Side-chain changes in a nanobody against a head-tail connector protein

The target was a Bacillaceae head-tail connector protein, or possibly one domain of it: MLELAKEYLRVDGNDEDLIIRSLIDTAKQYIKSATNVDYKEDNHAYKMVVLLLTTRWYENRNLVGKNDDLDYTISSMLLQIELDGDSREVN

The starting binder was a nanobody: QVQLQESGGGLVQAGGSLRLSCAVSGITFSILLVYWYRQAPGKQRELVAIINGDGTPYYADSAKGRFTISRDNTKNTVYLQMDNLKPEDTAVYYCNALVGFRHYWGQGTQVTVSS

Structure prediction before any mutation:
Amino acid sequence: MLELAKEYLRVDGNDEDLIIRSLIDTAKQYIKSATNVDYKEDNHAYKMVVLLLTTRWYENRNLVGKNDDLDYTISSMLLQIELDGDSREVN
Amino acid sequence: QVQLQESGGGLVQAGGSLRLSCAVSGITFSILLVYWYRQAPGKQRELVAIINGDGTPYYADSAKGRFTISRDNTKNTVYLQMDNLKPEDTAVYYCNALVGFRHYWGQGTQVTVSS
């Protein structure tokens, strides 16, 4: 996950590893809280939302005073993760 | 309006200790992550420590073994305990909090470690 996130962010070297790793872990906690679904490497929708959140938070960490609205795409993907997780558990 | 206020800086002799506080106010969303950064004169800002919402700490190499980050969610406050301070720790220390989808910065607190 860390190396994949660094590739998406176009970050070279290891200087940002601590920040990016912390954002990945935070994104997993955020998705778990929103969906009640645990992260799995084979859940590609989940993996994509982790990367989208990590990337957005990383790029925005120096922005001051701007309003950021919840991205409707992220909200729709969270709902899909939740509904897919419920279907897997019911069966 | 979300505001961050650092406190606890000051002048201390080498080998001494300080405890910094970052109080977060004006929030309607959970604090997802708090960073401590520092910036010495003429240098780039560098990461010191991170604490996430569940209290998991992350430390830069310069901080490991000497600094401890913690949080008190009842007070929306994050602490940086700095022990065995060295002159090279002299900097302005800033907190940054991820609240909702936005990062917020404090104004910084000066830490000066004399030899």
């Amino acid at each position: 996950m860390l190396e994949l996130a660094k590739e998406y962010l176009r970050v070279d070297g290891n200087d940002e590893d601590l920040i990016i790793r912390s954002l990945i872990d935070t994104a997993k906690q955020y998705i778990k809280s929103a969906t009640n679904v645990d992260y799995k490497e084979d859940n590609h929708a989940y993996k994509m939302v982790v990367l989208l959140l990590t990337t957005r938070w990383y790029e925005n960490r120096n922005l001051v005073g701007k309003n950021d609205d919840l991205d409707y795409t992220i909200s729709s993907m969270l709902l899909q993760i939740e509904l897919d997780g419920d279907s897997r558990e019911v069966n | 309006q979300v505001q961050l206020q650092e406190s606890g800086g000051g002048l201390v002799q080498a080998g001494g200790s300080l405890r910094l506080s970052c109080a977060v106010s004006g929030i309607t969303f959970s604090i997802l992550l708090v960073y401590w950064y520092r910036q010495a004169p003429g240098k780039q800002r560098e990461l010191v420590a991170i604490i996430n919402g569940d209290g998991t700490p992350y430390y830069a190499d310069s901080a490991k073994g000497r600094f401890t980050i913690s949080r008190d969610n009842t007070k929306n406050t994050v602490y940086l305990q700095m022990d065995n301070l060295k002159p090279e720790d002299t900097a302005v220390y800033y907190c940054n909090a991820l609240v909702g989808f936005r990062h917020y910065w404090g104004q910084g607190t000066q830490v000066t470690v004399s030899s």

The site was largely helical. Binder Leu47, Ile50 and Tyr58 covered target Leu18, Ile19 and Ser22, while the binder's CDR3 loop lay around target Trp57 and reached the loop bearing Lys66. All structures and changes in binding were computed, and none was confirmed by measurement. Numbering is sequential along each chain rather than by an antibody scheme. Mutated residues belong to the binder, and the partners they touch to the target.

The first variant changed Ile50 to Gly and His103 to Tyr. The isoleucine had touched Leu18, Ile19 and Ser22; the histidine had met Arg61 and hydrogen-bonded to the Trp57 backbone. Predicted binding was enhanced, and this became the working design. Tyr103 kept those contacts and added packing on Trp57 and Asn60, perhaps outweighing the contacts lost at Gly50.

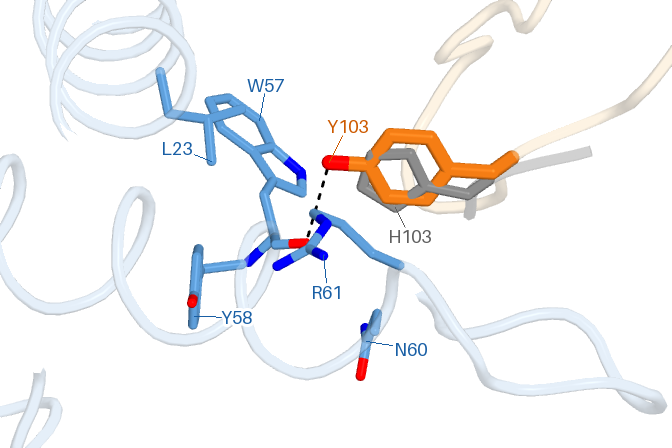
His103 (gray) to Tyr (orange), with target Trp57, Asn60 and Arg61 (blue). Throughout, dashed lines are the polar contacts of just the one model drawn; the description keeps to bonds found in a majority of the models.

Next came Asp54 to Thr, Tyr58 to Val and Phe101 to Arg. Asp54 had hydrogen-bonded to Gln29 and Tyr58 to Asp25, while Phe101 lay among Tyr30, Leu53, Trp57 and Leu70. The modelled grip was far looser, and the variant was dropped. It could not be placed reliably, though a charge in Phe101's largely nonpolar surroundings was a plausible liability.

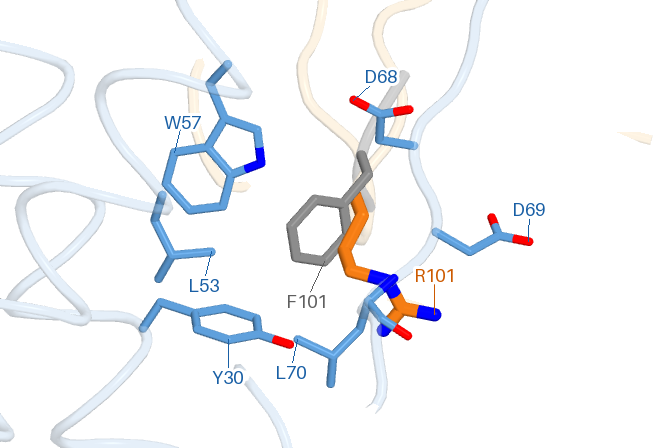
Phe101 to Arg, with target Tyr30, Leu53, Trp57 and Leu70.

Gly53 to Glu, Tyr58 to Asn and Leu98 to Lys followed. Gly53 had grazed Gln29, Tyr58 had covered Leu18, Ser22 and Asp25, and Leu98 had rested on Trp57. The model indicated a much weaker interface, so none was kept. No dependable arrangement emerged; losing a ring and adding charges may both have hurt.

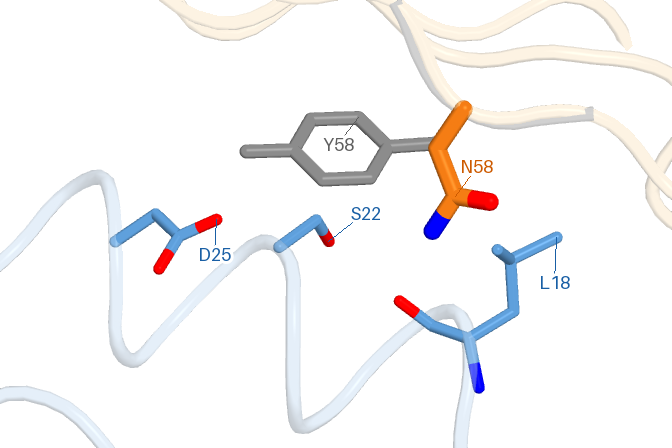
Tyr58 to Asn, overlaid on the earlier pose, with target Leu18, Ser22 and Asp25.

Asn52 to Val and Leu98 to Met altered a residue skimming Asp25, Thr26 and Gln29 and another lying against Trp57. Their predicted effect was to leave binding about as it was, and the working design stood. Val52 settled against Ser22 and Asp25, and Met98 still met Trp57, suggesting that another nonpolar side chain could serve there.

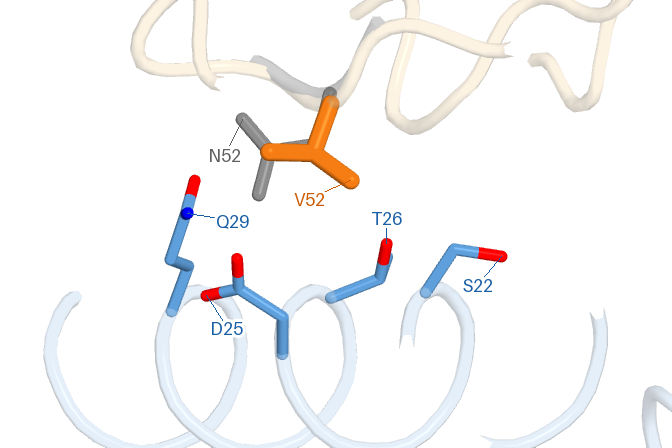
Asn52 to Val, with target Ser22, Asp25, Thr26 and Gln29.

Tyr58 to Phe, Leu98 to Ala and Tyr104 to Ser removed the hydroxyl bonded to Asp25, shortened a side chain on Trp57 and replaced one with no steady partner. When they were introduced, predicted binding was greatly weakened, and they were discarded. Without a trustworthy pose, the lost hydrogen bond and reduced packing remained only suspects.

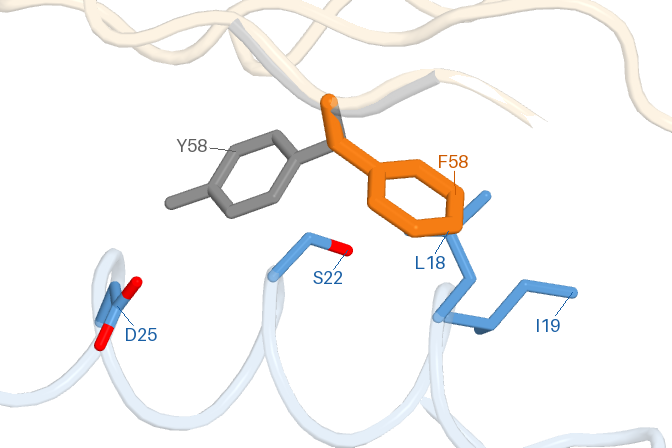
Tyr58 to Phe, overlaid on the earlier pose, with target Leu18, Ser22 and Asp25.

In CDR1, Leu32 to Tyr was paired with Tyr35 to His. Leu32 had touched Tyr30 and Trp57, and Tyr35 had hydrogen-bonded to Ser22. Of the two designs, the working one was predicted to bind far better, and it stayed. His35 kept the bond, but Tyr32 lost Trp57 and binder Phe101 lost Leu53, so the larger ring may have disturbed neighboring packing.

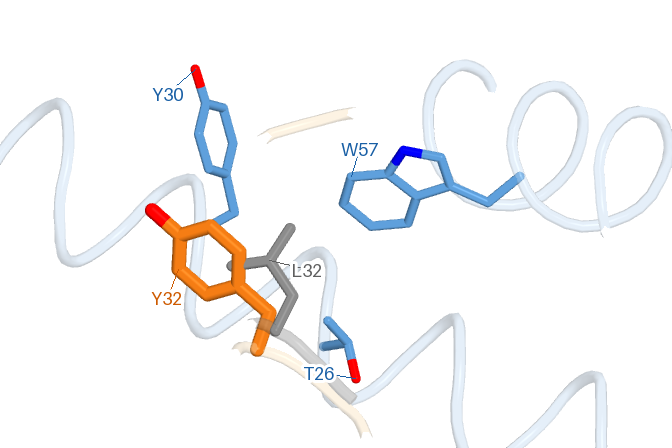
Leu32 to Tyr, with target Thr26, Tyr30 and Trp57.

Another variant combined Gly50 to Ile, Asn52 to Thr and Arg102 to Ser. Gly50 had lacked a steady partner, Asn52 had made only glancing contacts, and Arg102 had bonded to the Gly65 backbone. Computed binding was enhanced, and all three entered the working design. Ile50 again covered Leu18, Ile19 and Ser22, Thr52 hydrogen-bonded to Gln29, and Ser102 to the Asn67 backbone. Restored burial and new bonds could each have contributed.

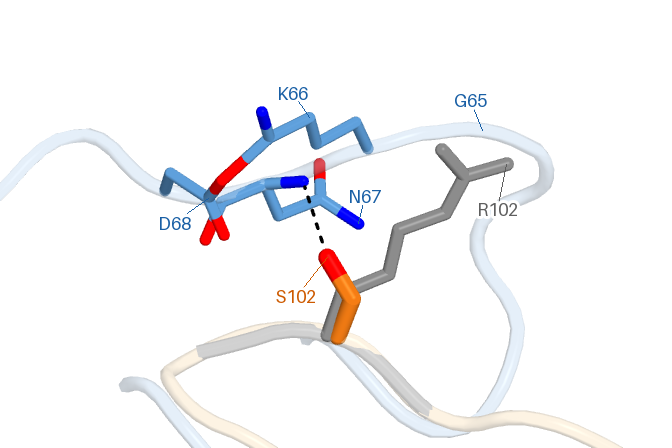
Arg102 to Ser, with target Gly65, Lys66 and Asn67.

Ile50 to Gln and Tyr103 to Leu then altered the residue covering Leu18 and Ile19 and the ring against Trp57, Asn60 and Arg61. The expected grip was far looser, and both were rejected. The binder's position was uncertain, but a polar amide probably suited the nonpolar patch poorly, and leucine lacks tyrosine's reach and hydroxyl.

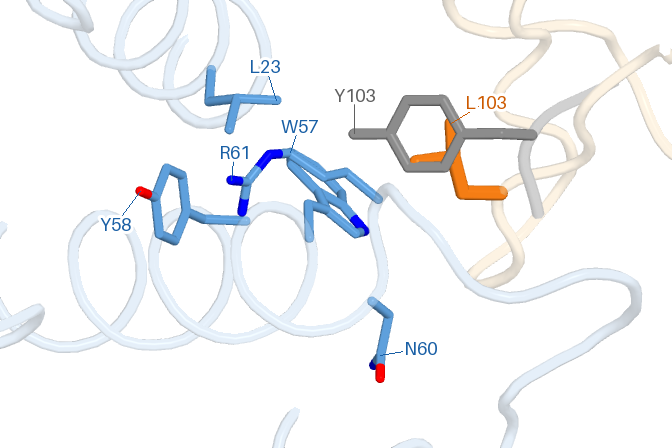
Tyr103 to Leu, with target Trp57, Asn60 and Arg61.

Tyr35 to Asn and Ile50 to Tyr changed two residues that both rested on Ile19. The model showed a greatly weakened interface, and neither was retained. Asn35 only brushed Ser22, while Tyr50 lost Ile19 and reached Arg21 and Asp25. Binder Leu32 also left Tyr30 and Trp57, suggesting that the nanobody had shifted.

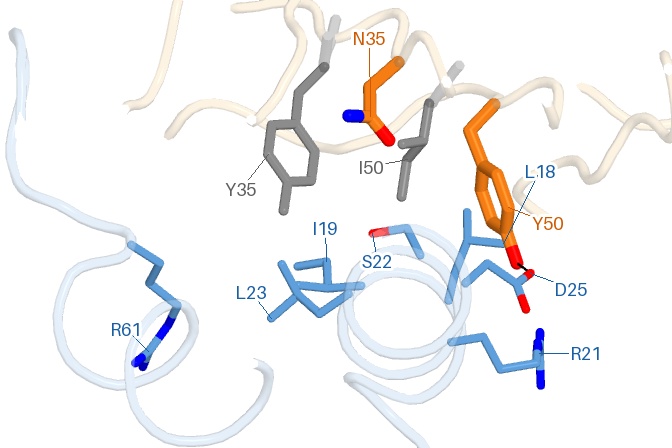
Ile50 to Tyr and Tyr35 to Asn, with target Ile19, Arg21, Ser22 and Asp25.

Thr52 to Ser came with Phe101 to Thr. Thr52 had bonded to Gln29, and Phe101 had nestled against Leu53, Arg56, Trp57 and Leu70. The predicted effect was to weaken binding sharply, so the working design stood. Ser52 scarcely reached Gln29, and Thr101 met only Asp68 and Leu70, probably being too small to replace the ring.

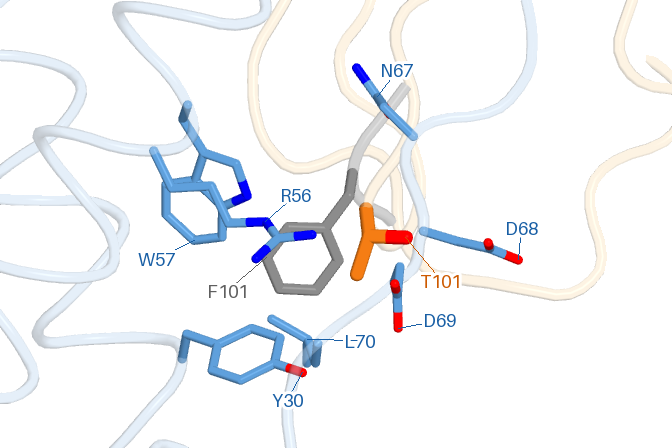
Phe101 to Thr, with target Arg56, Trp57, Asp68 and Leu70.

Tyr58 to Ile and Phe101 to Gly replaced that same ring and the tyrosine spanning Leu18, Arg21, Ser22 and Asp25. When they were introduced, modelled binding was weakened, and they were set aside. Ile58 retained only Ser22, and Gly101 made only faint contacts, consistent with both rings supplying useful surface.

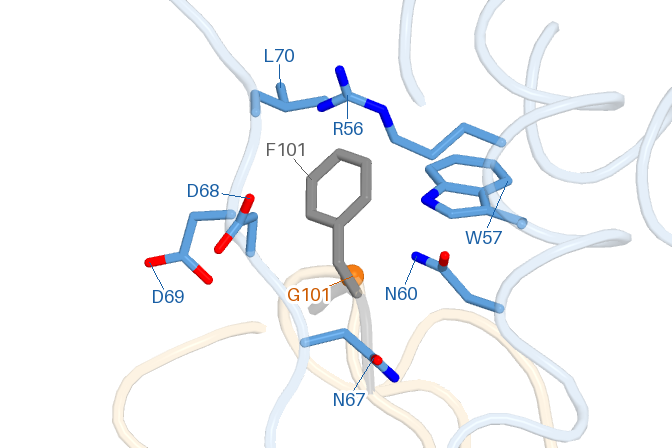
Phe101 to Gly, with target Trp57, Asn60 and Asp68.

Thr52 to Ile and Tyr59 to Thr changed the residue bonded to Gln29 and one grazing Leu18. Between variant and working design, neither was the better predicted binder, and the latter stayed. Ile52 lay against Ser22 and Asp25, perhaps trading a hydrogen bond for packing, while Thr59 remained peripheral.

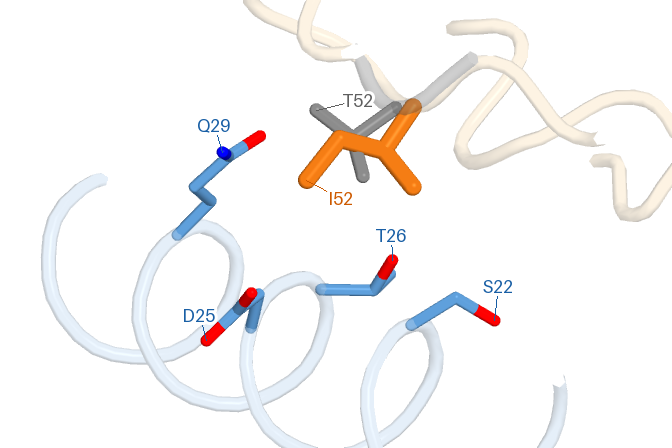
Thr52 to Ile, with target Ser22, Asp25 and Gln29.

Phe29 to Glu and Leu33 to Asn came next. Phe29 had made no lasting contact, and Leu33 had leaned on Leu23. Predicted binding was enhanced, and the pair joined the working design. Glu29 formed a salt bridge with Lys66, despite the like charge of target Asp69 nearby, and Asn33 hydrogen-bonded to Ser22 and Thr26. Either polar match might explain the gain.

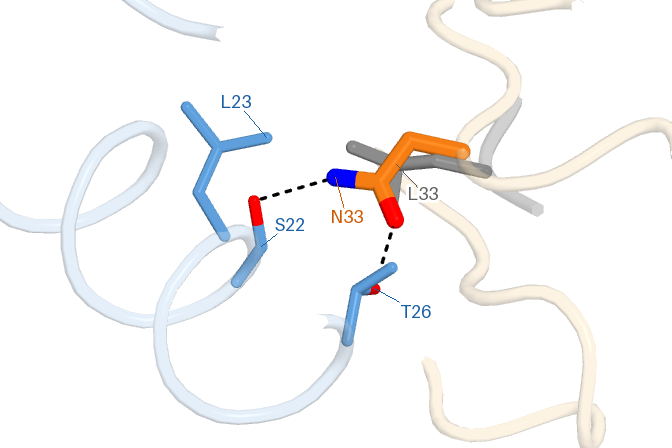
Leu33 to Asn, with target Ser22, Leu23 and Thr26.

Ser102 to Gln and Tyr103 to Met replaced residues hydrogen-bonded to the backbones of Asn67 and Trp57, respectively. The computed grip was far looser, and the variant was dropped. Gln102 still touched Lys66, and Met103 touched Trp57 and Arg61, but both bonds vanished. Packing alone apparently did not compensate.

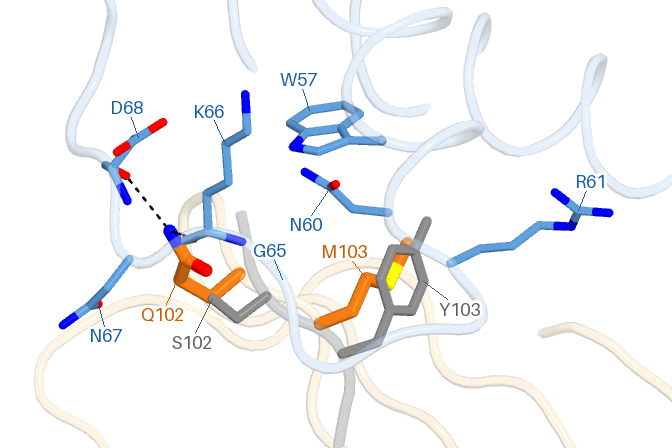
Tyr103 to Met and Ser102 to Gln, with target Trp57, Arg61, Lys66 and Asn67.

Tyr35 to Gln and Thr52 to Ser altered partners of Ile19 and Gln29. The model indicated a weaker interface, and neither was kept. Gln35 still met Ile19 and Ser52 still bonded to Gln29, so the contacts did not explain the loss.

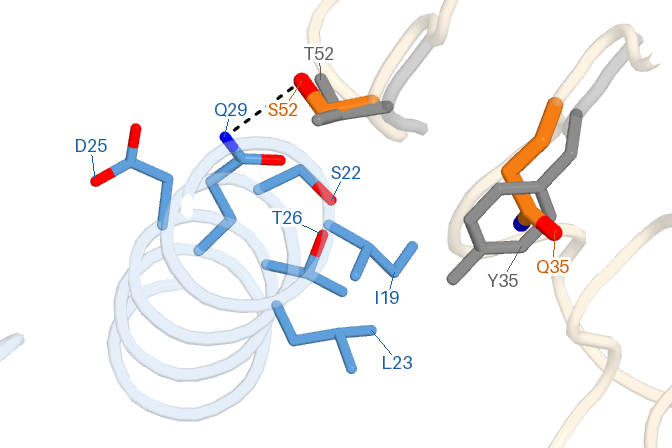
Thr52 to Ser and Tyr35 to Gln, with target Ile19, Ser22 and Gln29.

Glu29 to Ala, Asn33 to Phe and Tyr103 to His replaced the partner of Lys66, the amide bonded to Ser22 and Thr26, and the ring against Trp57. Their predicted effect was to weaken binding greatly, and the working design stood. No reliable pose was found. Histidine had been accommodated in the starting design, hinting that the lost polar contacts or the bulk of Phe33 contributed.

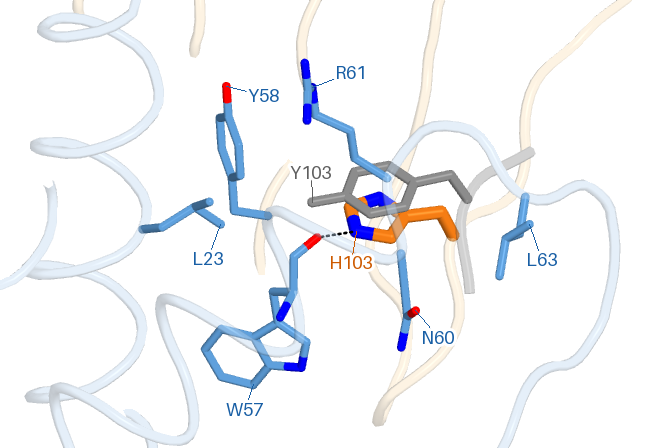
Tyr103 to His, with target Trp57, Asn60 and Arg61.

The best design, predicted to bind far better than the start, carried Phe29 to Glu, Leu33 to Asn, Asn52 to Thr, Arg102 to Ser and His103 to Tyr: QVQLQESGGGLVQAGGSLRLSCAVSGITESILNVYWYRQAPGKQRELVAIITGDGTPYYADSAKGRFTISRDNTKNTVYLQMDNLKPEDTAVYYCNALVGFSYYWGQGTQVTVSS

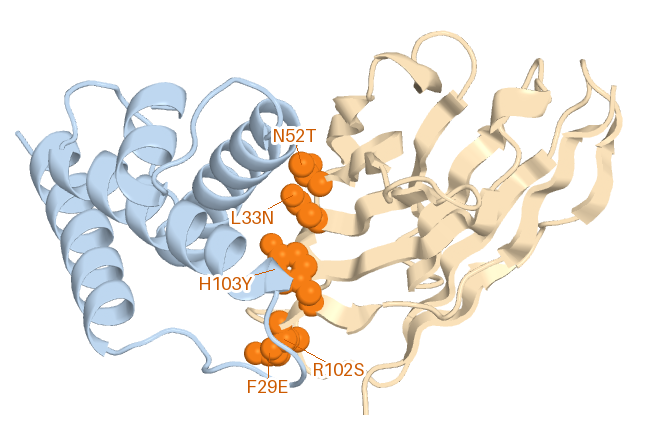
The final complex, with the target pale blue, the binder pale orange and side chains differing from the start as orange spheres.

The predictions favored a binder that covered two nonpolar patches. Binder Leu32, Leu98, Phe101 and Tyr103 surrounded target Trp57, while binder Tyr35, Leu47, Ile50 and Tyr58 covered target Leu18 and Ile19. Around these patches they favored matched polar groups on the binder: Glu29 for Lys66, Asn33 for Ser22 and Thr26, the Tyr58 hydroxyl for Asp25, Thr52 and Asp54 for Gln29, and Ser102 for the Asn67 backbone.

Binder position 52 also tolerated branched nonpolar residues, and position 98 methionine. Predicted binding fell in variants that replaced Tyr35, Tyr58, Phe101 or Tyr103, put tyrosine at 32 or 50, or placed lysine or alanine at 98. Those are the changes to avoid, though each came with other mutations and its individual cost remains an inference.